The binder covers a helical surface of a RelE/StbE family addiction module toxin from Pseudomonadota, where leucine, alanine and methionine side chains lie among charged and polar residues.

Target sequence: MRIVAKRTLLDFIERHAQSEQPLLAWHMEASKANWKTPQNIKDQYASASFVGRNRVVFNIKGNDFRLIVAVAYQVGVVYVKFVGTHAEYDKVDAATVEME

Starting nanobody (VHH): QVQLVESGGGLVQPGGSLRLSCVASGFTFSKDRMQIHGWFRQAPGKEREGLSRIYETLDGLTSYSDSVKGRFTISRDNAKNTVYLQMNSLKPEDTAVYYCARKDISIRSSEYKDYWGQGTQVTVSS

The predicted pose of the binder on its target:
């Protein structure tokens, strides 16, 4: 998949150093992946949650971090919409949050 | 065996420039590993300070500490397996031993290994 908004990940990593390794691991795995259906993601990330038509919530480093993406399956693109701590995630609507 | 070798250090006047190089050898490319390159420095009696990083897995995005942002630039030449630090507008407080580092992160196990060079001295003095 082609990952859009890599700066959002880097900005979070700069604020949360313990997120560096697990977020970069996710980014590398997603970049190599060919996700054509939600089941492809679920097979790779059993704890992934699906929201709306095209949004996925990943658990990063167990319950420490949440990553919300929108997946454009037909064009092979993943848009990062949110990355945060579990507490920050509890304050957003996963279906509608947009990165700034 | 993985090795990192810094070069390009020396004595320079305030306001001057230096370009540091870090040549990496003994690395085996693996599609299952991520690579982050960085520059650090340590002045006598002080803790090691991170200056800049370049993230291979983030398509070469860079980050800088506030102390060097706008003055220092990290870059790489993959054909030469070399990472550079261009240092401009040097100040006496930039005097330190400069280290290059590389972090390799395994995708499959989330394990990582840090590699460090031996350091190169930079002295900024009139």
């Amino acid at each position: 998949m082609r990952i859009v908004a890599k700066r959002t990940l880097l900005d979070f990593i700069e604020r949360h150093a313990q997120s560096e390794q697990p977020l970069l691991a996710w980014h590398m795995e997603a970049s190599k992946a060919n996700w054509k259906t939600p089941q492809n993601i679920k097979d790779q990330y059993a704890s992934a949650s699906f929201v709306g038509r095209n949004r996925v919530v990943f658990n990063i480093k167990g319950n420490d971090f949440r990553l919300i993406v929108a997946v454009a399956y037909q064009v092979g693109v993943v848009y990062v919409k949110f990355v945060g701590t579990h507490a920050e995630y509890d304050k957003v609507d996963a279906a509608t949050v947009e990165m700034e | 065996q993985v090795q990192l070798v810094e070069s390009g250090g020396g004595l320079v006047q305030p306001g001057g420039s230096l370009r540091l190089s870090c040549v990496a050898s003994g690395f085996t490319f693996s599609k299952d590993r991520m690579q982050i390159h960085g520059w650090f420095r340590q002045a006598p009696g002080k803790e090691r300070e991170g200056l800049s990083r370049i993230y291979e897995t983030l398509d070469g995005l860079t980050s800088y500490s506030d102390s060097v942002k706008g003055r220092f630039t990290i870059s790489r030449d993959n054909a030469k397996n070399t990472v550079y630090l261009q240092m401009n507008s040097l100040k006496p407080e930039d005097t330190a031993v400069y280290y290059c580092a590389r972090k390799d992160i395994s995708i499959r196990s989330s394990e990582y290994k840090d590699y460090w060079g031996q350091g190169t001295q930079v002295t900024v003095s009139s």

Residues are numbered sequentially along each chain, not by an antibody scheme, and all substitutions are in the binder. Every structure and binding effect described here is predicted by computation rather than measured.

Initially, binder Met34, Ile36, Tyr55 and Leu58 gather around target Leu24, while binder Arg53 and Lys103 form salt bridges with target Glu20.

## Mutant 1

Leu58Val is predicted to bind worse than the starting nanobody, which remains the working design. In CDR2, Leu58 rests against target Lys6, Leu10, Leu24 and His27. The shorter valine may not span this patch, although the mutant cannot be placed reliably.

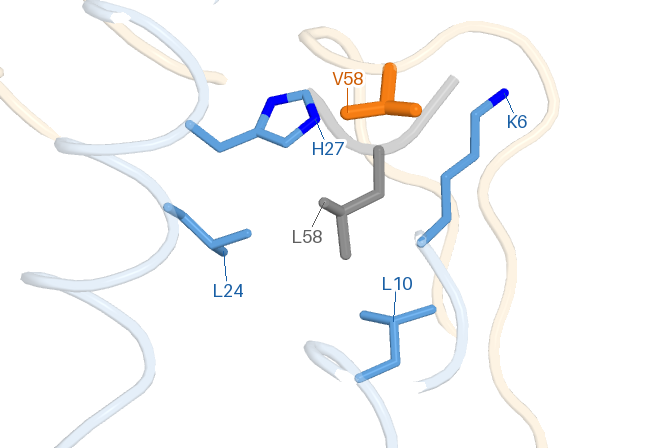
Leu58Val beside target Lys6, Leu10, Leu24 and His27, with the old side chain gray, the new one orange and target residues blue. Only one of the repeated predictions is pictured each time, with dashes for its possible hydrogen bonds; the text follows the consensus of the predictions, so the two can differ.

## Mutant 2

With Arg108His, computed binding goes up sharply, and this becomes the working design. The CDR3 arginine has no stable contact, and histidine only grazes target Gln21. Binder Ser106 gains a backbone hydrogen bond to that glutamine, while binder Arg53 and Tyr55 lose their polar links to target Glu20. The benefit may come indirectly, from a reseated loop.

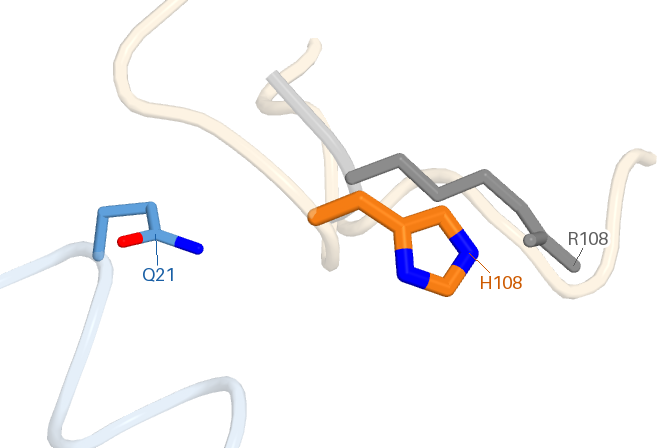
Arg108His near target Gln21, with the old binder overlaid on the new pose.

## Mutant 3

Met34Leu underperforms in silico and is dropped. Either side chain at this CDR1 position contacts target Leu24, Ala25 and Met28. However, binder Ser106 and Ile107 lose their backbone hydrogen bonds to target Gln21, as CDR1 gains links to target Lys32. The branched leucine may shift how the binder sits.

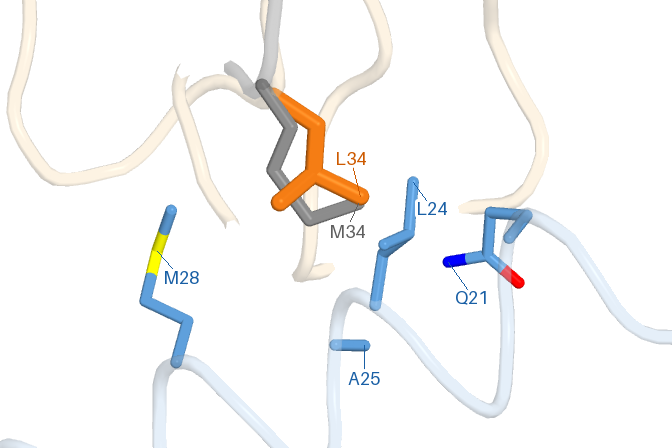
Met34Leu with target Gln21, Leu24, Ala25 and Met28.

## Mutant 4

Asp32Gly/Ile36Val/Ile105Leu is computed to be strongly unfavorable. In the working design, Ile36 touches target Glu20 and Leu24, Ile105 touches target Glu20 and Gln21, and Asp32 has no steady partner. Reshaping the isoleucines could loosen this packing, but the new pose is uncertain and no substitution can be singled out.

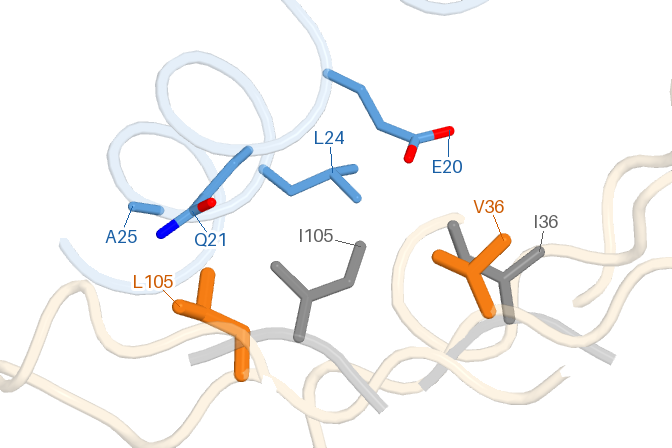
Ile105Leu and Ile36Val with target Glu20, Gln21, Leu24 and Ala25.

## Mutant 5

Arg33Ile/Ile107Leu/Asp114Thr is predicted to bind better, and all three substitutions are carried forward. In CDR3, Leu107 keeps the backbone hydrogen bond to target Gln21 and the packing against Ala25 and Met28, but no longer meets Glu29. Binder position 33 loses a glancing contact with target Met28, and position 114 has no stable contact either way. These contacts do not explain the gain.

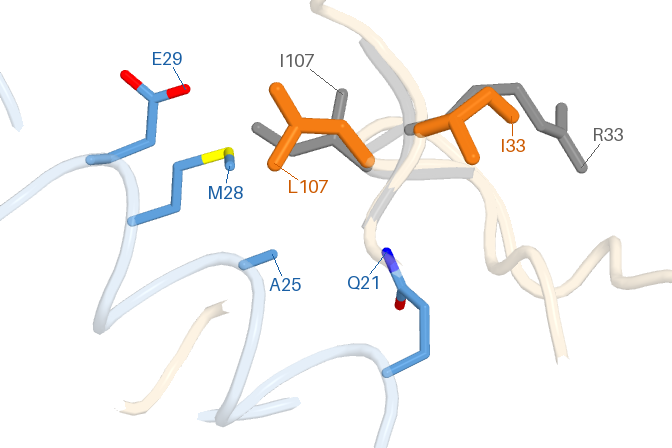
Ile107Leu and Arg33Ile with target Gln21, Ala25, Met28 and Glu29.

## Mutant 6

Thr57Asp/Leu107Asp/Ser109Gly sends computed binding far down. Binder Asp57 retains the backbone hydrogen bond to target His27, but Asp107 gives up leucine's hold on target Gln21, Ala25 and Met28. Binder Gly109 only brushes the surface, without serine's hydrogen bond to target Gln21. A carboxylate probably suits the nonpolar patch poorly, though its effect is not isolated.

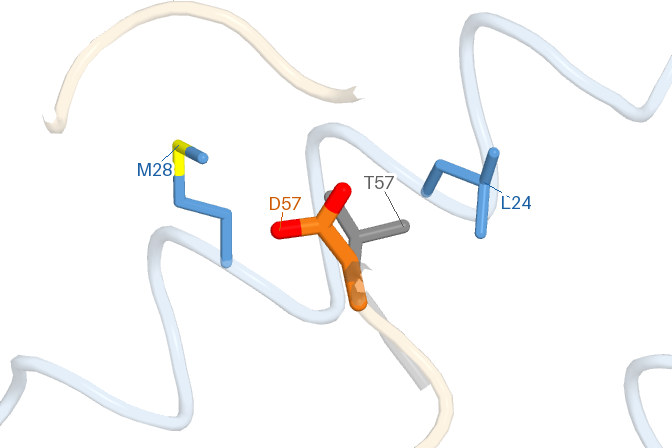
Thr57Asp with target Leu24 and Met28.

## Mutant 7

Ser109Leu is predicted to bind much worse. The CDR3 serine forms a backbone hydrogen bond with target Gln21, whereas leucine finds no lasting contact. Binder Leu58, Ser63 and Ile105 also lose contacts with target Leu10, Glu14 and Glu20, respectively, suggesting a disturbance across the interface.

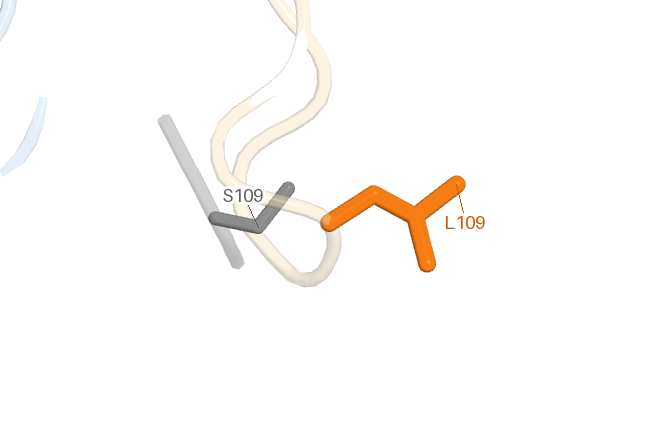
Ser109Leu, with the old binder overlaid on the new pose and no target residue close enough to draw.

## Mutant 8

Ser109Ile underperforms by a wide margin in silico. The backbone hydrogen bonds from binder positions 109 and 106 to target Gln21 disappear, and new CDR1 links to target Lys32 do not compensate. A bulky hydrophobic residue here seems to unseat CDR3.

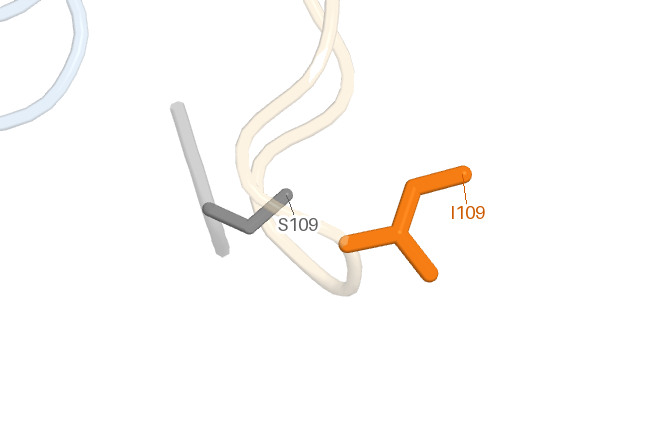
Ser109Ile, with the old binder overlaid on the new pose and no target residue within drawing range.

## Mutant 9

For Met34Val, computed binding goes down steeply. Valine still meets target Leu24 and Met28 but not Ala25, and binder Ser106 loses its bond to target Gln21. Since leucine also falls short here, the site appears to prefer methionine's long, flexible, unbranched chain.

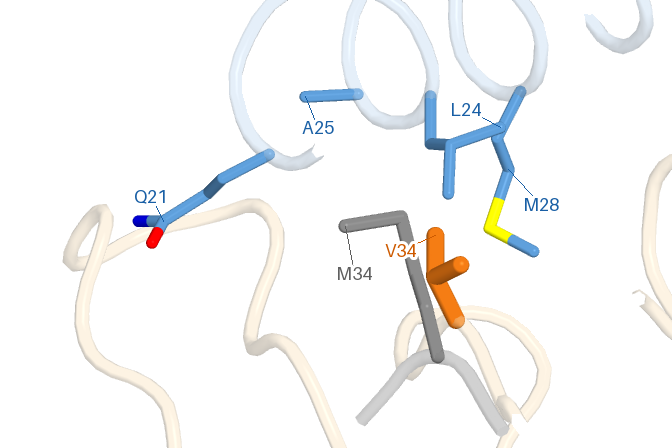
Met34Val with target Gln21, Leu24, Ala25 and Met28.

## Mutant 10

Tyr55Ile/Leu58Ile/Leu107Ile is computed to be highly unfavorable. Before the change, binder Tyr55 and Leu58 cover target Leu10 and Leu24, and binder Leu107 covers target Ala25 and Met28; afterward, no dependable pose emerges. Earlier working designs carry Ile107, so the CDR2 substitutions are the likelier cause.

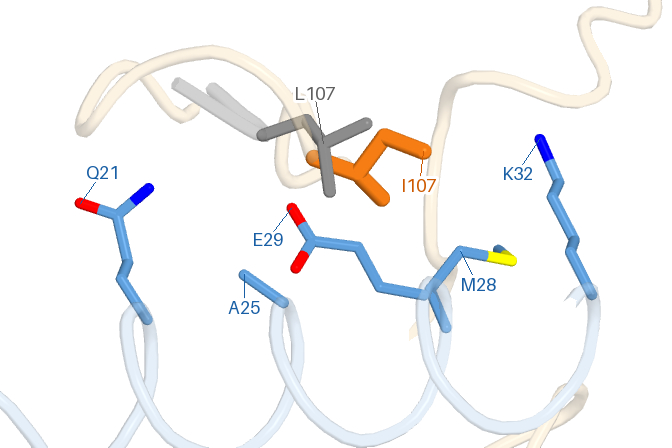
Leu107Ile with target Gln21, Ala25, Met28, Glu29 and Lys32.

## Mutant 11

Ser109Thr leaves predicted binding about the same, and the working design keeps serine. Threonine preserves the backbone hydrogen bond with target Gln21. Because the similarly branched isoleucine does not, a small side chain bearing a hydroxyl seems to be what this position needs.

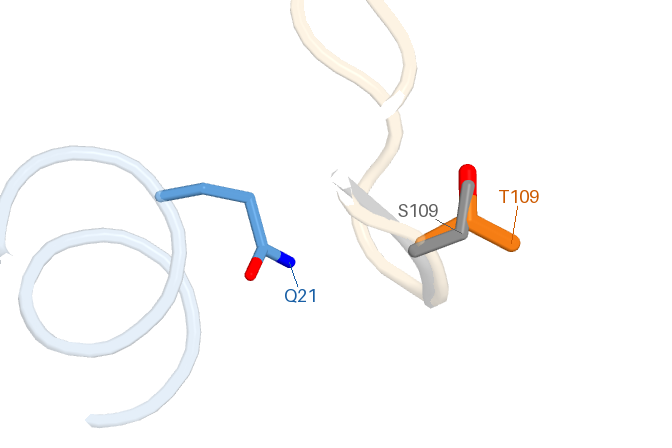
Ser109Thr with target Gln21.

## Mutant 12

Ile36Phe/Arg53Lys/Lys103Thr is predicted to bind far worse. Binder Phe36 retains contact with target Glu20 and Leu24. Binder Arg53, which again pairs with target Glu20 in the working design, passes that salt bridge to lysine, but Thr103 loses the one from CDR3. Both the missing charge and phenylalanine's bulk could contribute.

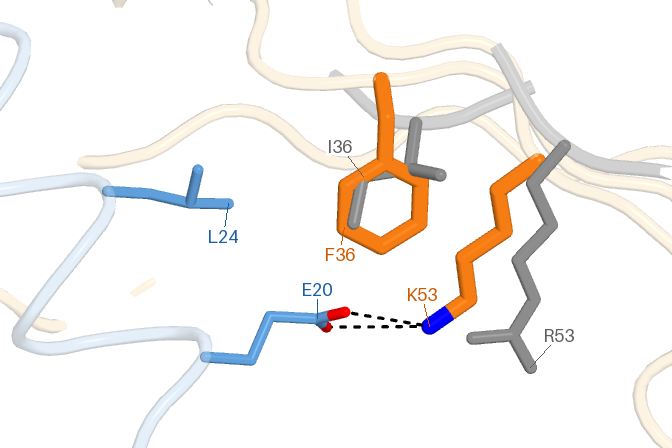
Ile36Phe and Arg53Lys with target Glu20 and Leu24.

## Mutant 13

In silico, Thr62Ile heavily underperforms the working design. The CDR2 threonine makes a backbone hydrogen bond with target Arg7, while the mutant's contacts cannot be assigned with confidence. A larger residue without the hydroxyl may disturb the local conformation.

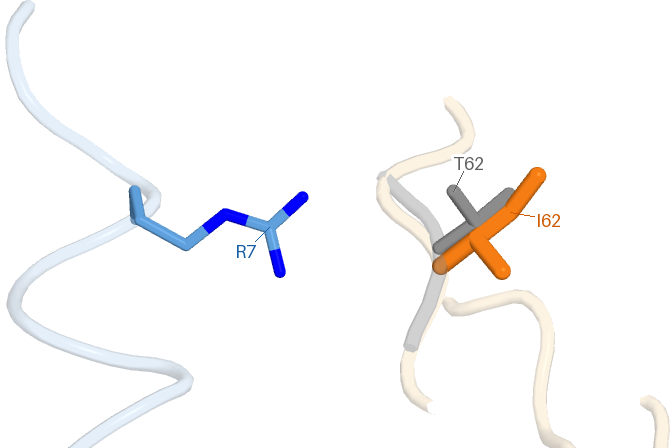
Thr62Ile with target Arg7.

## Mutant 14

Ser109Gln is computed to be very unfavorable. Glutamine merely skims target Gln21, and binder positions 109 and 107 both lose their backbone hydrogen bonds to it. Polarity alone therefore seems insufficient without the compact shape of serine or threonine.

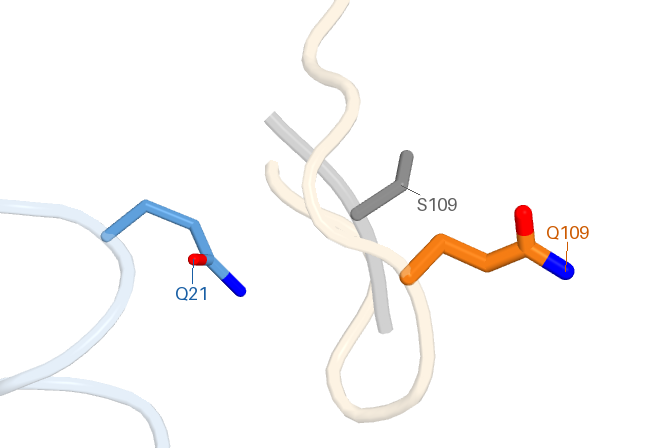
Ser109Gln with target Gln21.

## Mutant 15

With Met34Tyr/Tyr55Leu/Leu58Asp, computed binding goes down greatly. The original residues all contact target Leu24, and the mutant has no trustworthy placement. Adding an aromatic ring at one position, removing one at another and introducing a charge plausibly disrupts this hydrophobic cluster, but the effects cannot be separated.

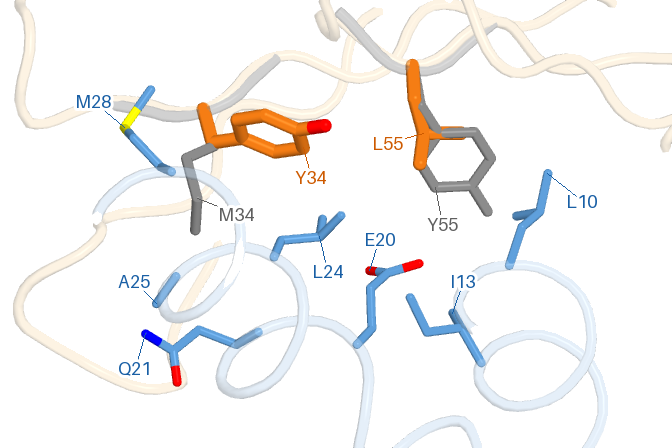
Met34Tyr and Tyr55Leu, overlaid on the earlier design's pose, with target Leu10, Ile13, Glu20, Gln21, Leu24, Ala25 and Met28.

## Mutant 16

Thr57Pro outperforms the working design in silico and is adopted. This CDR2 position keeps its backbone hydrogen bond to target His27 and now nestles against target Leu24 and Met28, while binder Ile36 and Tyr55 withdraw from that leucine. A nonpolar side chain may suit this patch better than threonine does.

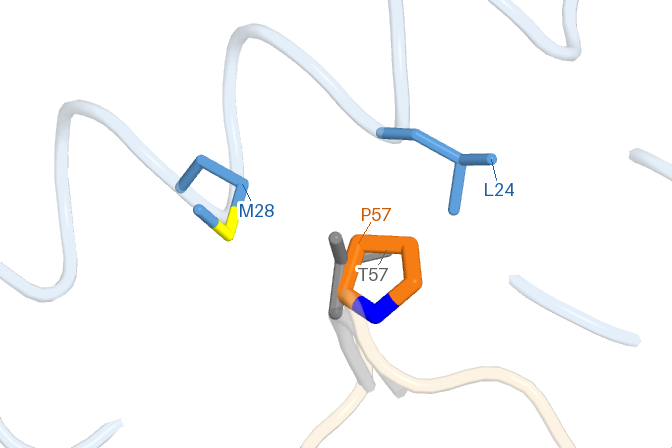
Thr57Pro with target Leu24 and Met28.

## Mutant 17

Leu58Tyr is predicted to bind much worse. Leucine fits against target Leu10, Leu24 and His27, whereas the tyrosine mutant yields no reliable pose. With the smaller valine also unfavorable, this site appears selective for leucine's size and shape.

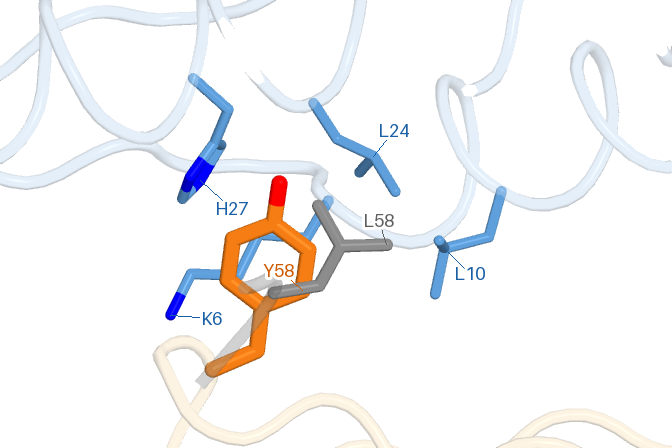
Leu58Tyr with target Lys6, Leu10, Leu24 and His27.

## Mutant 18

Pro57Ala is computed to be roughly neutral, so proline stays. Alanine keeps the backbone hydrogen bond to target His27 and the contact with Leu24, but misses Met28. Neither proline's rigid ring nor its reach to that methionine therefore seems essential.

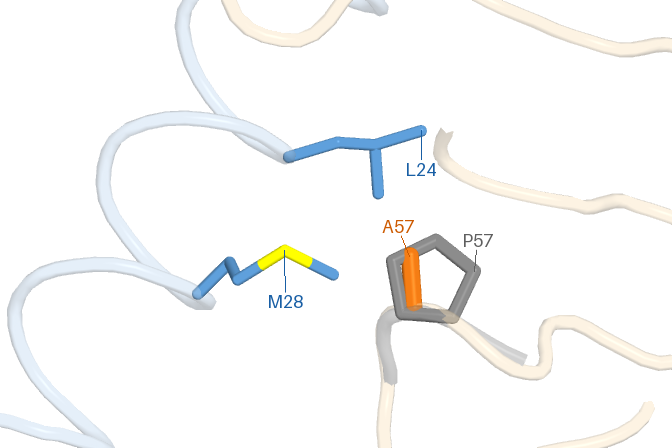
Pro57Ala with target Leu24 and Met28.

## Final design and target preferences

The best design overall is mutant 16, which carries Arg33Ile/Thr57Pro/Ile107Leu/Arg108His/Asp114Thr. It is predicted to bind far better than the starting nanobody, and its interface is modelled with confidence.

Final sequence: QVQLVESGGGLVQPGGSLRLSCVASGFTFSKDIMQIHGWFRQAPGKEREGLSRIYEPLDGLTSYSDSVKGRFTISRDNAKNTVYLQMNSLKPEDTAVYYCARKDISLHSSEYKTYWGQGTQVTVSS

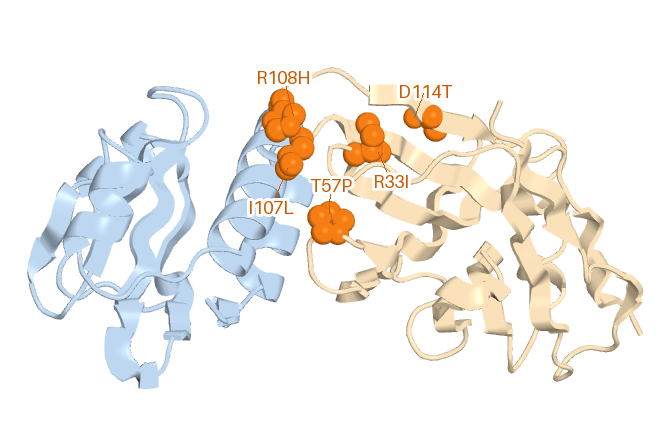
The final complex, with the target pale blue, the binder pale orange and side chains that differ from the start as orange spheres.

The predictions favor closely fitted nonpolar cover over target Leu10, Leu24, Ala25 and Met28. In the binder, that means methionine at 34, leucine at 58 and proline or alanine at 57, supported by Tyr55, Leu61 and Leu107. They also favor a CDR3 held to target Gln21 by backbone hydrogen bonds at 106, 107 and 109, with histidine rather than arginine at 108 and serine or threonine at 109. Around this core, binder Asp59 and Lys103 form salt bridges with target Lys6 and Glu20, and binder Thr62 and Ser63 hydrogen-bond to target Arg7 and Glu14, respectively.

The predictions argue against branched residues at binder position 34, valine or tyrosine at 58, isoleucine at 62 and larger residues at 109. Adding a negative charge at 107 or removing the positive one at 103 is also suspect, though only on evidence from combined substitutions. Links to target Lys32 do not appear to make up for a weakened CDR3 hold on target Gln21.